A phenylalanine on a short helix, with an aromatic ring that a binder can lean against, is the landmark of this site on an acyl carrier protein from Nocardioides. The binder is a nanobody, numbered sequentially along its chain rather than by an antibody scheme. Every structure here, and every gain, loss or tie, is calculated rather than measured.

Target: MTENGRERIERILVQEWSELLPEATVEPSSNIFALGAHSLMIGRIASRCRARHGIDLEFAAFFELPVIRDLARSAAERAAAS

Starting nanobody: QVQLQESGGGLVQAGGSLRLSCAASGTISGILAMGWYRQAPGKERELVASINISGRTYYADSVKGRFTISRDNAKNTVYLQMNSLKPEDTAVYYCAVPRLIDPALGLFDFYWGQGTQVTVSS

This is the structural model for those sequences.
Amino acid sequence: MTENGRERIERILVQEWSELLPEATVEPSSNIFALGAHSLMIGRIASRCRARHGIDLEFAAFFELPVIRDLARSAAERAAAS
Amino acid sequence: QVQLQESGGGLVQAGGSLRLSCAASGTISGILAMGWYRQAPGKERELVASINISGRTYYADSVKGRFTISRDNAKNTVYLQMNSLKPEDTAVYYCAVPRLIDPALGLFDFYWGQGTQVTVSS
Repeated sequence: MTENGRERIERILVQEWSELLPEATVEPSSNIFALGAHSLMIGRIASRCRARHGIDLEFAAFFELPVIRDLARSAAERAAAS
Repeated sequence: QVQLQESGGGLVQAGGSLRLSCAASGTISGILAMGWYRQAPGKERELVASINISGRTYYADSVKGRFTISRDNAKNTVYLQMNSLKPEDTAVYYCAVPRLIDPALGLFDFYWGQGTQVTVSS
């Protein structure tokens, strides 16, 4: 069964943020700034998403949509439209 | 290069209201969002509310329904309306603004205000 693009991106973002914040509980509803994200982490997440998963995330998008689920939804919609 | 001027703190009785303001000036290109954090003695700083350039807001669960963030784009000023204040809202409130340092490397910095004390007495 194929996972839809939104659910895939959401799972990936939770996974990648969890790796950078091993002491935090990262969930789809988490706001990355409430988790304590700083600039180097955001850059690392964007780079890993592109390199490991083929997901392109604009850096501004993290500030526009800081809740993981919202960012994932937006990223899936942009991928489908291209 | 971004200067933040906070105002509006003070002493208020429980159930009261305060309105905080934070004006950004200086080199303001690249500002993506503005937010309020707070830190009570002995506690970690926590995000209270934020608003991005498109007007999307975020609120911590502890303040939802009581606090409202808004923005005046013409003045690069963000406001935090705090209603139904409780003693546990007592903290130093800080305005924070992310600024792009190097978009190619994904580097951002946060500029912080000096903080404004909010004290809610029972």

In the starting model, the binder's CDR3 loop lies against the target's Phe33, Phe59 and Phe63, while CDR2 hydrogen-bonds to the target's Glu64. All swaps are in the binder, and each variant is compared with the parent sequence, the best design up to that point.

What's the binding verdict on glutamate in place of Asp109?

Prediction: Indifferent, with no real change. Neither acid makes a steady contact with the target from this CDR3 position, so the extra length probably has nothing to act on. The parent sequence stays.

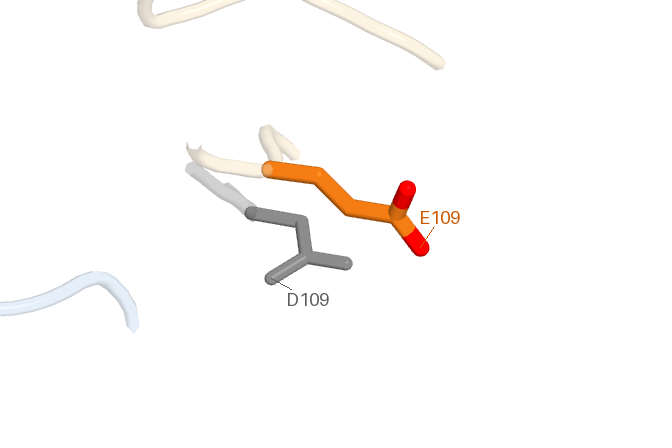
Glutamate (orange) in place of Asp109 (gray), with no target residue, blue in these close-ups, near enough to draw. Only one of the repeated predictions is pictured each time, with dashes for its possible hydrogen bonds; the text goes by what most predictions agree on, which may be fewer bonds.

Should I expect leucine in place of Ala33 to boost binding?

Prediction: Yes, a large boost is likely. In CDR1, alanine has no steady contact, whereas leucine reaches the target's Phe33 and Phe63. The binder's Pro103 also settles against the target's Phe59. The longer hydrophobic side chain appears to fill a space beside the rings. This variant becomes the parent sequence.

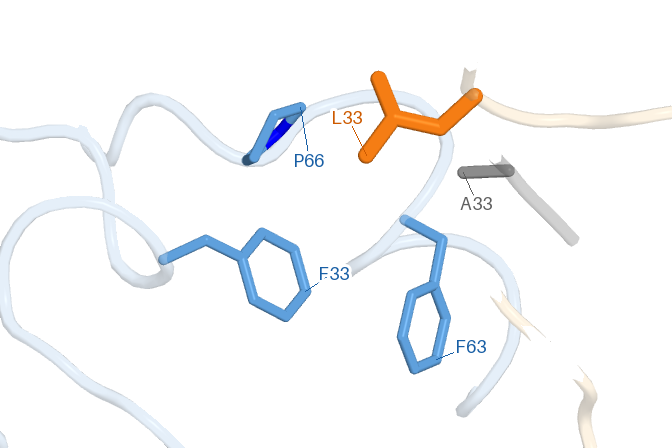
Leucine in place of Ala33, with the target's Phe33, Phe63 and Pro66.

Would a variant with methionine in place of both Leu33 and Phe110 bind less well than the parent sequence?

Prediction: Yes, much less well. Met33 keeps the target's Phe33 but misses Phe63, and Met110, in CDR3, gives up the old ring's contact with the target's Phe33. The binder's Pro103 also leaves the target's Phe59. Flexible chains may fit these rings poorly, though either swap could be responsible. Neither is kept.

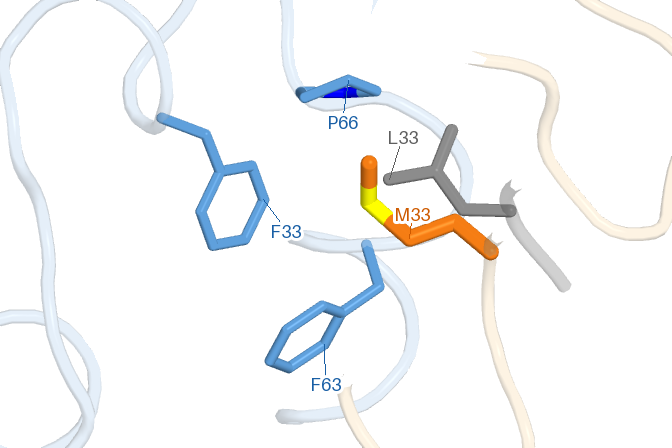
Methionine in place of Leu33, with the target's Phe33, Phe63 and Pro66.

How does a variant with asparagine in place of Leu105 and isoleucine in place of Gly106 compare with the parent sequence?

Prediction: It falls far short. In CDR3, Asn105 loses leucine's faint contact with the target's Gly43. Ile106 rests against the target's Ile42, Gly43 and Phe59, a surface that glycine only skims. Added hydrophobic packing would normally help, so the contacts leave this decline unexplained. Both swaps are dropped.

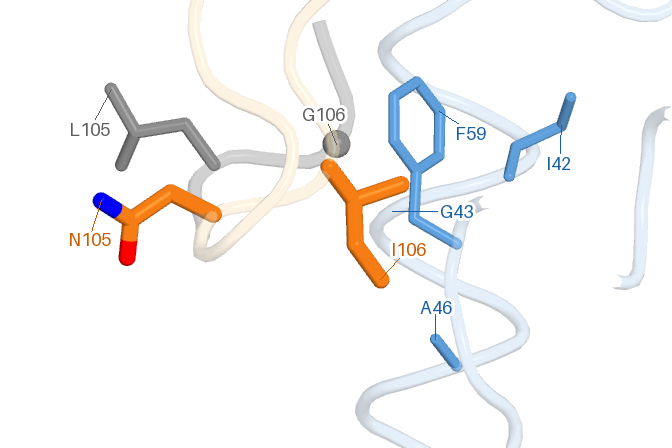
Isoleucine in place of Gly106 and asparagine in place of Leu105, with the target's Ile42, Gly43, Ala46 and Phe59.

Is binding impaired by arginine in place of both Ile53 and Gly106?

Prediction: Not at all; it's enhanced. In CDR2, where isoleucine has no steady partner, Arg53 forms a salt bridge with the target's Glu64. Arg106 lies along the target's Gly43 and Phe59 and hydrogen-bonds to the Gly43 backbone. The binder's Tyr58 gains the target's Val67, while its Pro103 loosens from Phe59. Either arginine could account for the gain, and both join the parent sequence.

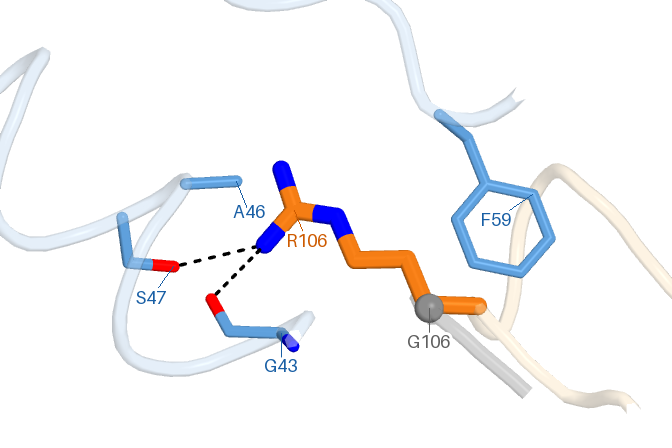
Arginine in place of Gly106, with the target's Gly43, Ala46, Ser47 and Phe59.

What's the binding verdict on serine in place of Pro103 with alanine in place of Leu107?

Prediction: Unfavorable, with much weaker binding. Ser103 loses proline's light touch on the target's Phe59, while Ala107 grazes the target's Ser39 and Phe59 as leucine does. Elsewhere, the binder's Leu100 leaves the target's Ala60, and its Arg106 loses the bond to Gly43. The replaced residues may help hold CDR3 in shape, and both stay.

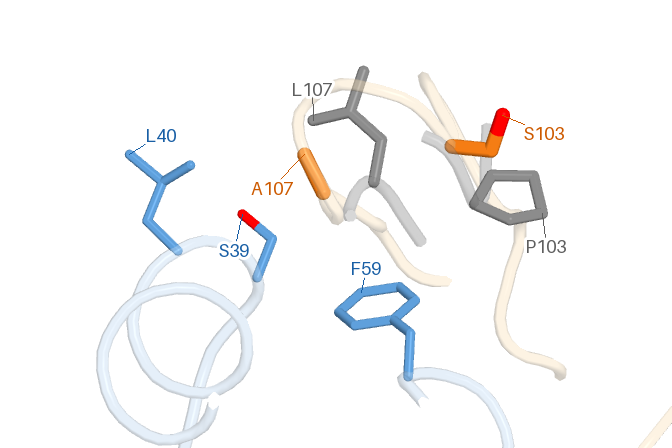
Alanine in place of Leu107 and serine in place of Pro103, with the target's Ser39, Leu40 and Phe59.

Should I expect tyrosine in place of Phe110 to boost binding?

Prediction: No, expect a steep decline. Both rings sit against the target's Phe33, and the binder's Leu32 loses the target's Ala60. The added hydroxyl finds no hydrogen-bond partner on the target in this model, which may be costly beside a hydrophobic surface. The parent sequence is unchanged.

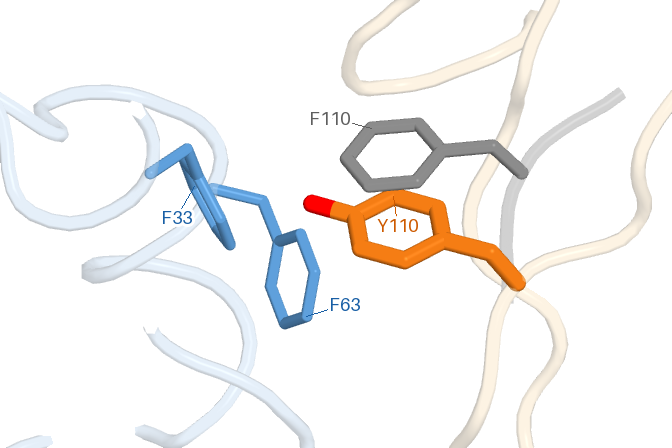
Tyrosine in place of Phe110, with the target's Phe33 and Phe63.

Would a variant with glycine in place of Pro103 and glutamine in place of Phe110 bind less well than the parent sequence?

Prediction: Yes, far less well. Gly103 still brushes the target's Phe59, but Gln110 abandons the target's Phe33. The binder's Arg53 loses its salt bridge, and its Phe108 loses both the target's Phe33 and a backbone hydrogen bond to Ser39. A new contact from the binder's Leu47 to the target's Asn31 does not compensate. A floppier loop, a missing ring or both may be at fault, and neither swap is kept.

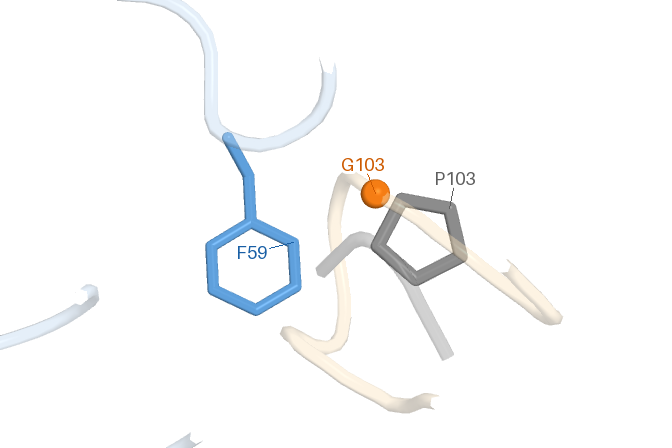
Glycine in place of Pro103, with the target's Phe59.

How does a variant with serine in place of Asn52 compare with the parent sequence in predicted affinity?

Prediction: It outperforms the parent sequence. Asparagine hydrogen-bonds to the backbone of the target's Glu64, whereas serine only grazes that residue. The binder's Arg56 gains the target's Leu65, and its Arg106 trades the Gly43 bond for packing against the target's Ala46. The binder's Leu100 loses the target's Ala60. These exchanges offer no clear explanation, though a smaller residue may let CDR2 settle better. Ser52 is carried forward.

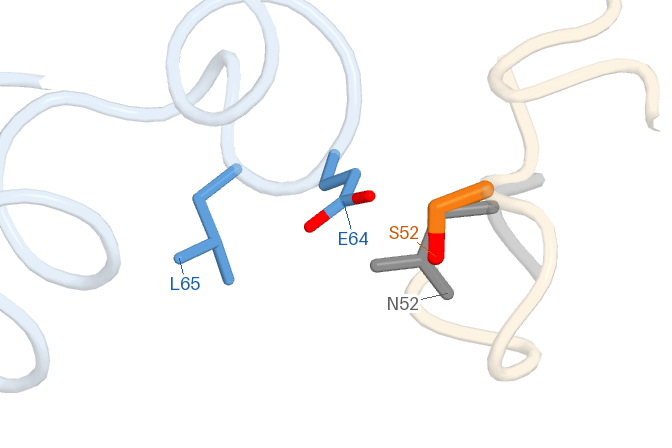
Serine in place of Asn52, with the target's Glu64 and Leu65.

Is binding impaired by isoleucine in place of Pro98 together with tyrosine in place of Phe110?

Prediction: No, it's improved. In CDR3, Ile98 keeps proline's contact with the target's Phe63 and adds Phe33. Tyr110 exchanges packing on the target's Phe33 for a hydrogen bond to the backbone of its Ala37. The binder's framework Tyr37 now bonds to the target's Phe33 backbone, and the binder's Ser52 and Ser54 gain bonds to Glu64. CDR1 gives up contacts with the target's Ala60, Glu64 and Pro66.

Tyrosine alone fares badly in an earlier parent sequence, so its value may depend on its neighbors, perhaps with Ile98 covering the target's Phe33 while the hydroxyl finds a partner. Ile98 is not tested alone, and both swaps are kept.

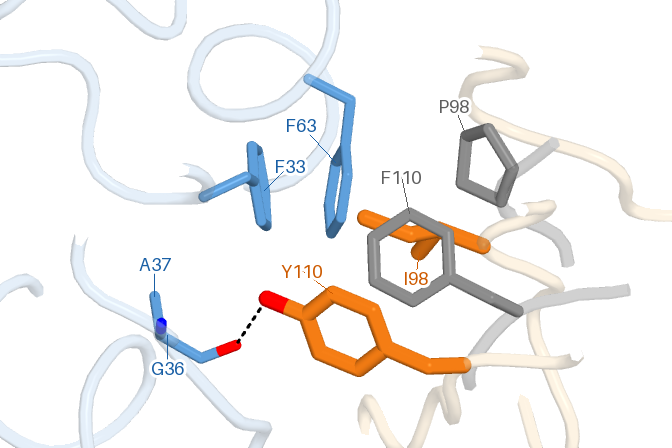
Tyrosine in place of Phe110 and isoleucine in place of Pro98, with the target's Phe33, Gly36, Ala37 and Phe63.

What's the binding verdict on asparagine in place of Arg106?

Prediction: Indifferent, with about the same binding. Both side chains rest on the target's Phe59, suggesting that arginine's charge and reach matter little at this stage. The parent sequence keeps Arg106.

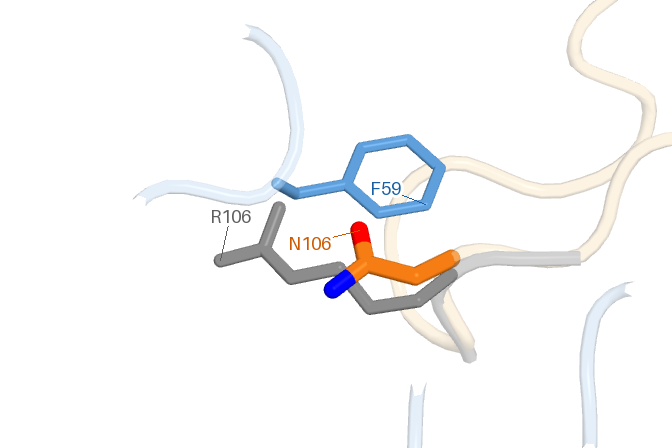
Asparagine in place of Arg106, with the target's Phe59.

Should I expect tyrosine in place of Leu33 and leucine in place of Phe108 to boost binding?

Prediction: No, expect a large decline. Tyr33 keeps the target's Phe33 and adds Pro66. In CDR3, Leu108 retains the target's Ser39, Phe59 and Phe63, but loses Phe33, His38, Ile42 and the backbone hydrogen bond to Ser39. In the framework, Tyr37 loses its bond, and Leu47 shifts from the target's Asn31 to its Phe33. Leucine seems too small for the ring's space, although Tyr33 may also hurt. Both swaps are dropped.

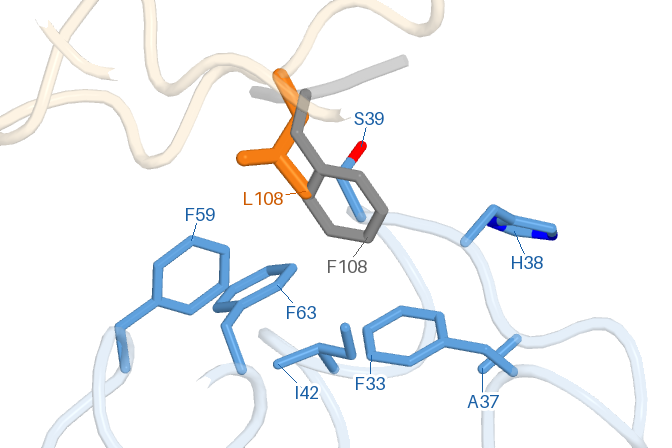
Leucine in place of Phe108, with target residues including Phe33, His38, Ser39, Ile42, Phe59 and Phe63.

Would a variant with leucine in place of Tyr58 bind less well than the parent sequence?

Prediction: Yes, much less well. This CDR2 tyrosine lies against the target's Asn31 and Val67, and its broad ring may steady that edge of the interface. The leucine variant cannot be placed reliably on the target, so its contacts are unknown. Tyr58 stays.

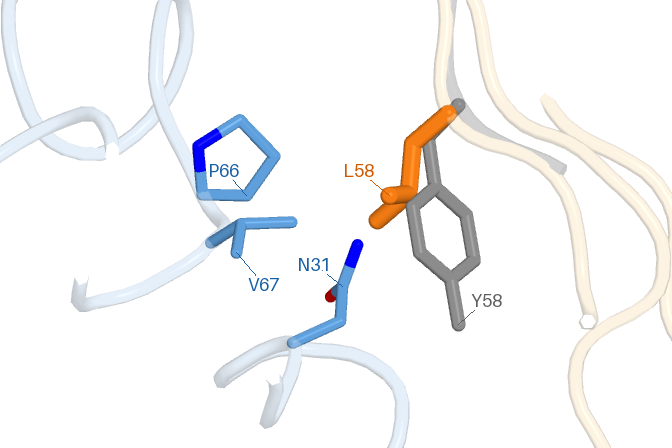
Leucine in place of Tyr58, laid onto the earlier design's pose, with the target's Asn31, Pro66 and Val67.

How does a variant with isoleucine in place of Leu32 and phenylalanine in place of Leu100 compare with the parent sequence?

Prediction: It falls well short. Ile32 in CDR1 still meets the target's Phe63, Phe100 in CDR3 still meets Phe59, and the binder's Tyr110 even gains the target's Phe33. The contacts do not account for the drop, though altered branching or bulk may spoil the fit. Both leucines stay.

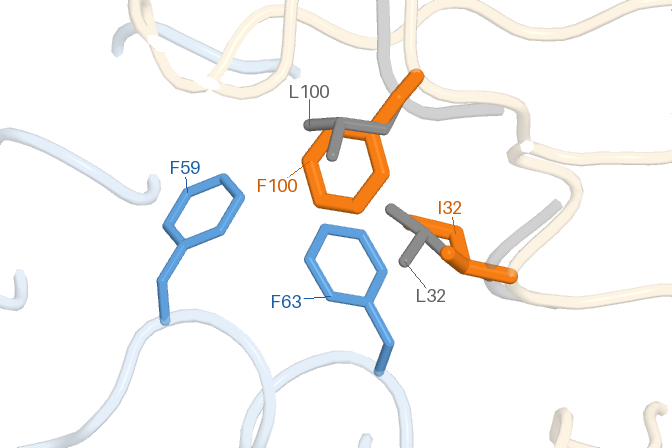
Phenylalanine in place of Leu100 and isoleucine in place of Leu32, with the target's Phe59 and Phe63.

Is binding impaired by threonine in place of Leu33?

Prediction: Yes, severely. Leucine presses against the target's Phe33, while the threonine variant yields no trustworthy binding position. A short, polar side chain probably serves this aromatic surface poorly, in keeping with leucine's advantage over alanine. The swap is discarded.

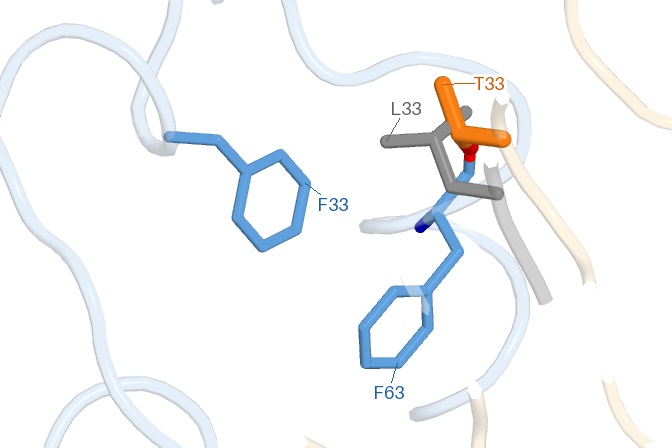
Threonine in place of Leu33, with the target's Phe33 and Phe63.

What's the binding verdict on aspartate in place of Ser54?

Prediction: Unfavorable, with far weaker binding. This CDR2 serine hydrogen-bonds to the target's Glu64 through both its side chain and its backbone. Aspartate loses those bonds and brings a negative charge close to the glutamate, making repulsion a likely cause. The binder's Ser52 also loses its bond, and new packing of its Tyr110 on the target's Phe33 does not make up the loss. Ser54 stays.

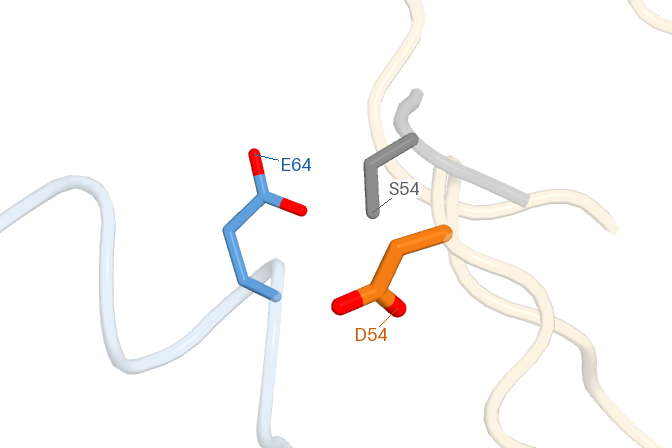
Aspartate in place of Ser54, with the target's Glu64.

Should I expect phenylalanine in place of Ile98 and histidine in place of Tyr110 to boost binding?

Prediction: No, expect a sharp decline. Phe98 meets the target's Phe33 and Phe63 as isoleucine does, but His110 loses the bond to the target's Ala37 backbone and has no steady contact. Histidine may be too short, or the ring at 98 too bulky. Neither swap is kept.

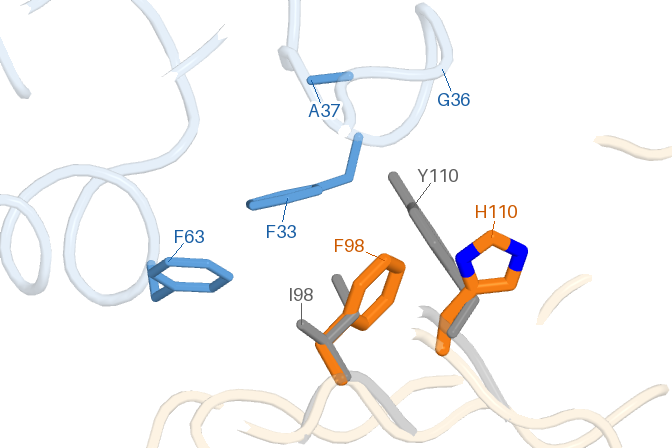
Phenylalanine in place of Ile98 and histidine in place of Tyr110, with the target's Phe33, Gly36, Ala37 and Phe63.

The best design overall carries the new residues Leu33, Ser52, Arg53, Ile98, Arg106 and Tyr110. It is predicted to bind far better than the starting nanobody, and its interface is modelled with confidence.

Final nanobody: QVQLQESGGGLVQAGGSLRLSCAASGTISGILLMGWYRQAPGKERELVASISRSGRTYYADSVKGRFTISRDNAKNTVYLQMNSLKPEDTAVYYCAVIRLIDPALRLFDYYWGQGTQVTVSS

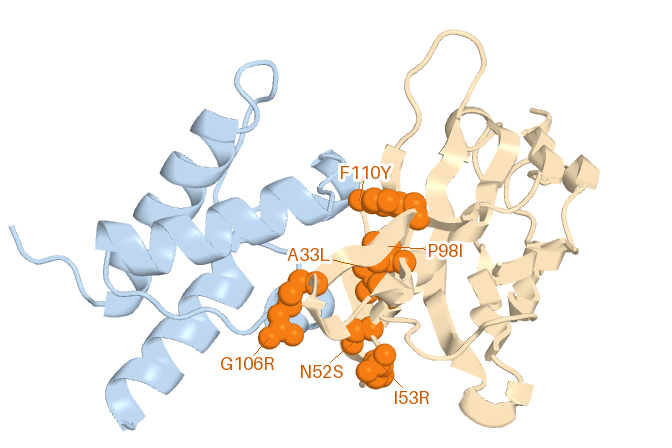
The final complex, with the target pale blue, the binder pale orange and the side chains that differ from the start as orange spheres.

For this target, the predictions favor closely fitted hydrophobic side chains against its Phe33, Phe59 and Phe63. The binder supplies leucines at 32, 33 and 100, isoleucine at 98, and Phe108, whose ring spans that aromatic patch. The binder's Tyr58 covers the target's Asn31 and Val67, while its Tyr37 and Tyr110 hydrogen-bond to the target's backbone, though tyrosine at 110 is favored only in the design that also has Ile98. Around the target's Glu64, the predictions favor hydrogen-bond donors, with small serines at binder positions 52 and 54 and Arg53 alongside, which bonds through its backbone in the final model.

On the binder, the predictions argue against an acid at 54, a short side chain at 33 and trading the ring at 58 for leucine. Paired swaps also counsel caution about shrinking Phe108, enlarging Ile98 or Leu100, or replacing Pro103. There appears to be more freedom at 106 and 109, where asparagine and glutamate, respectively, leave predicted binding about the same.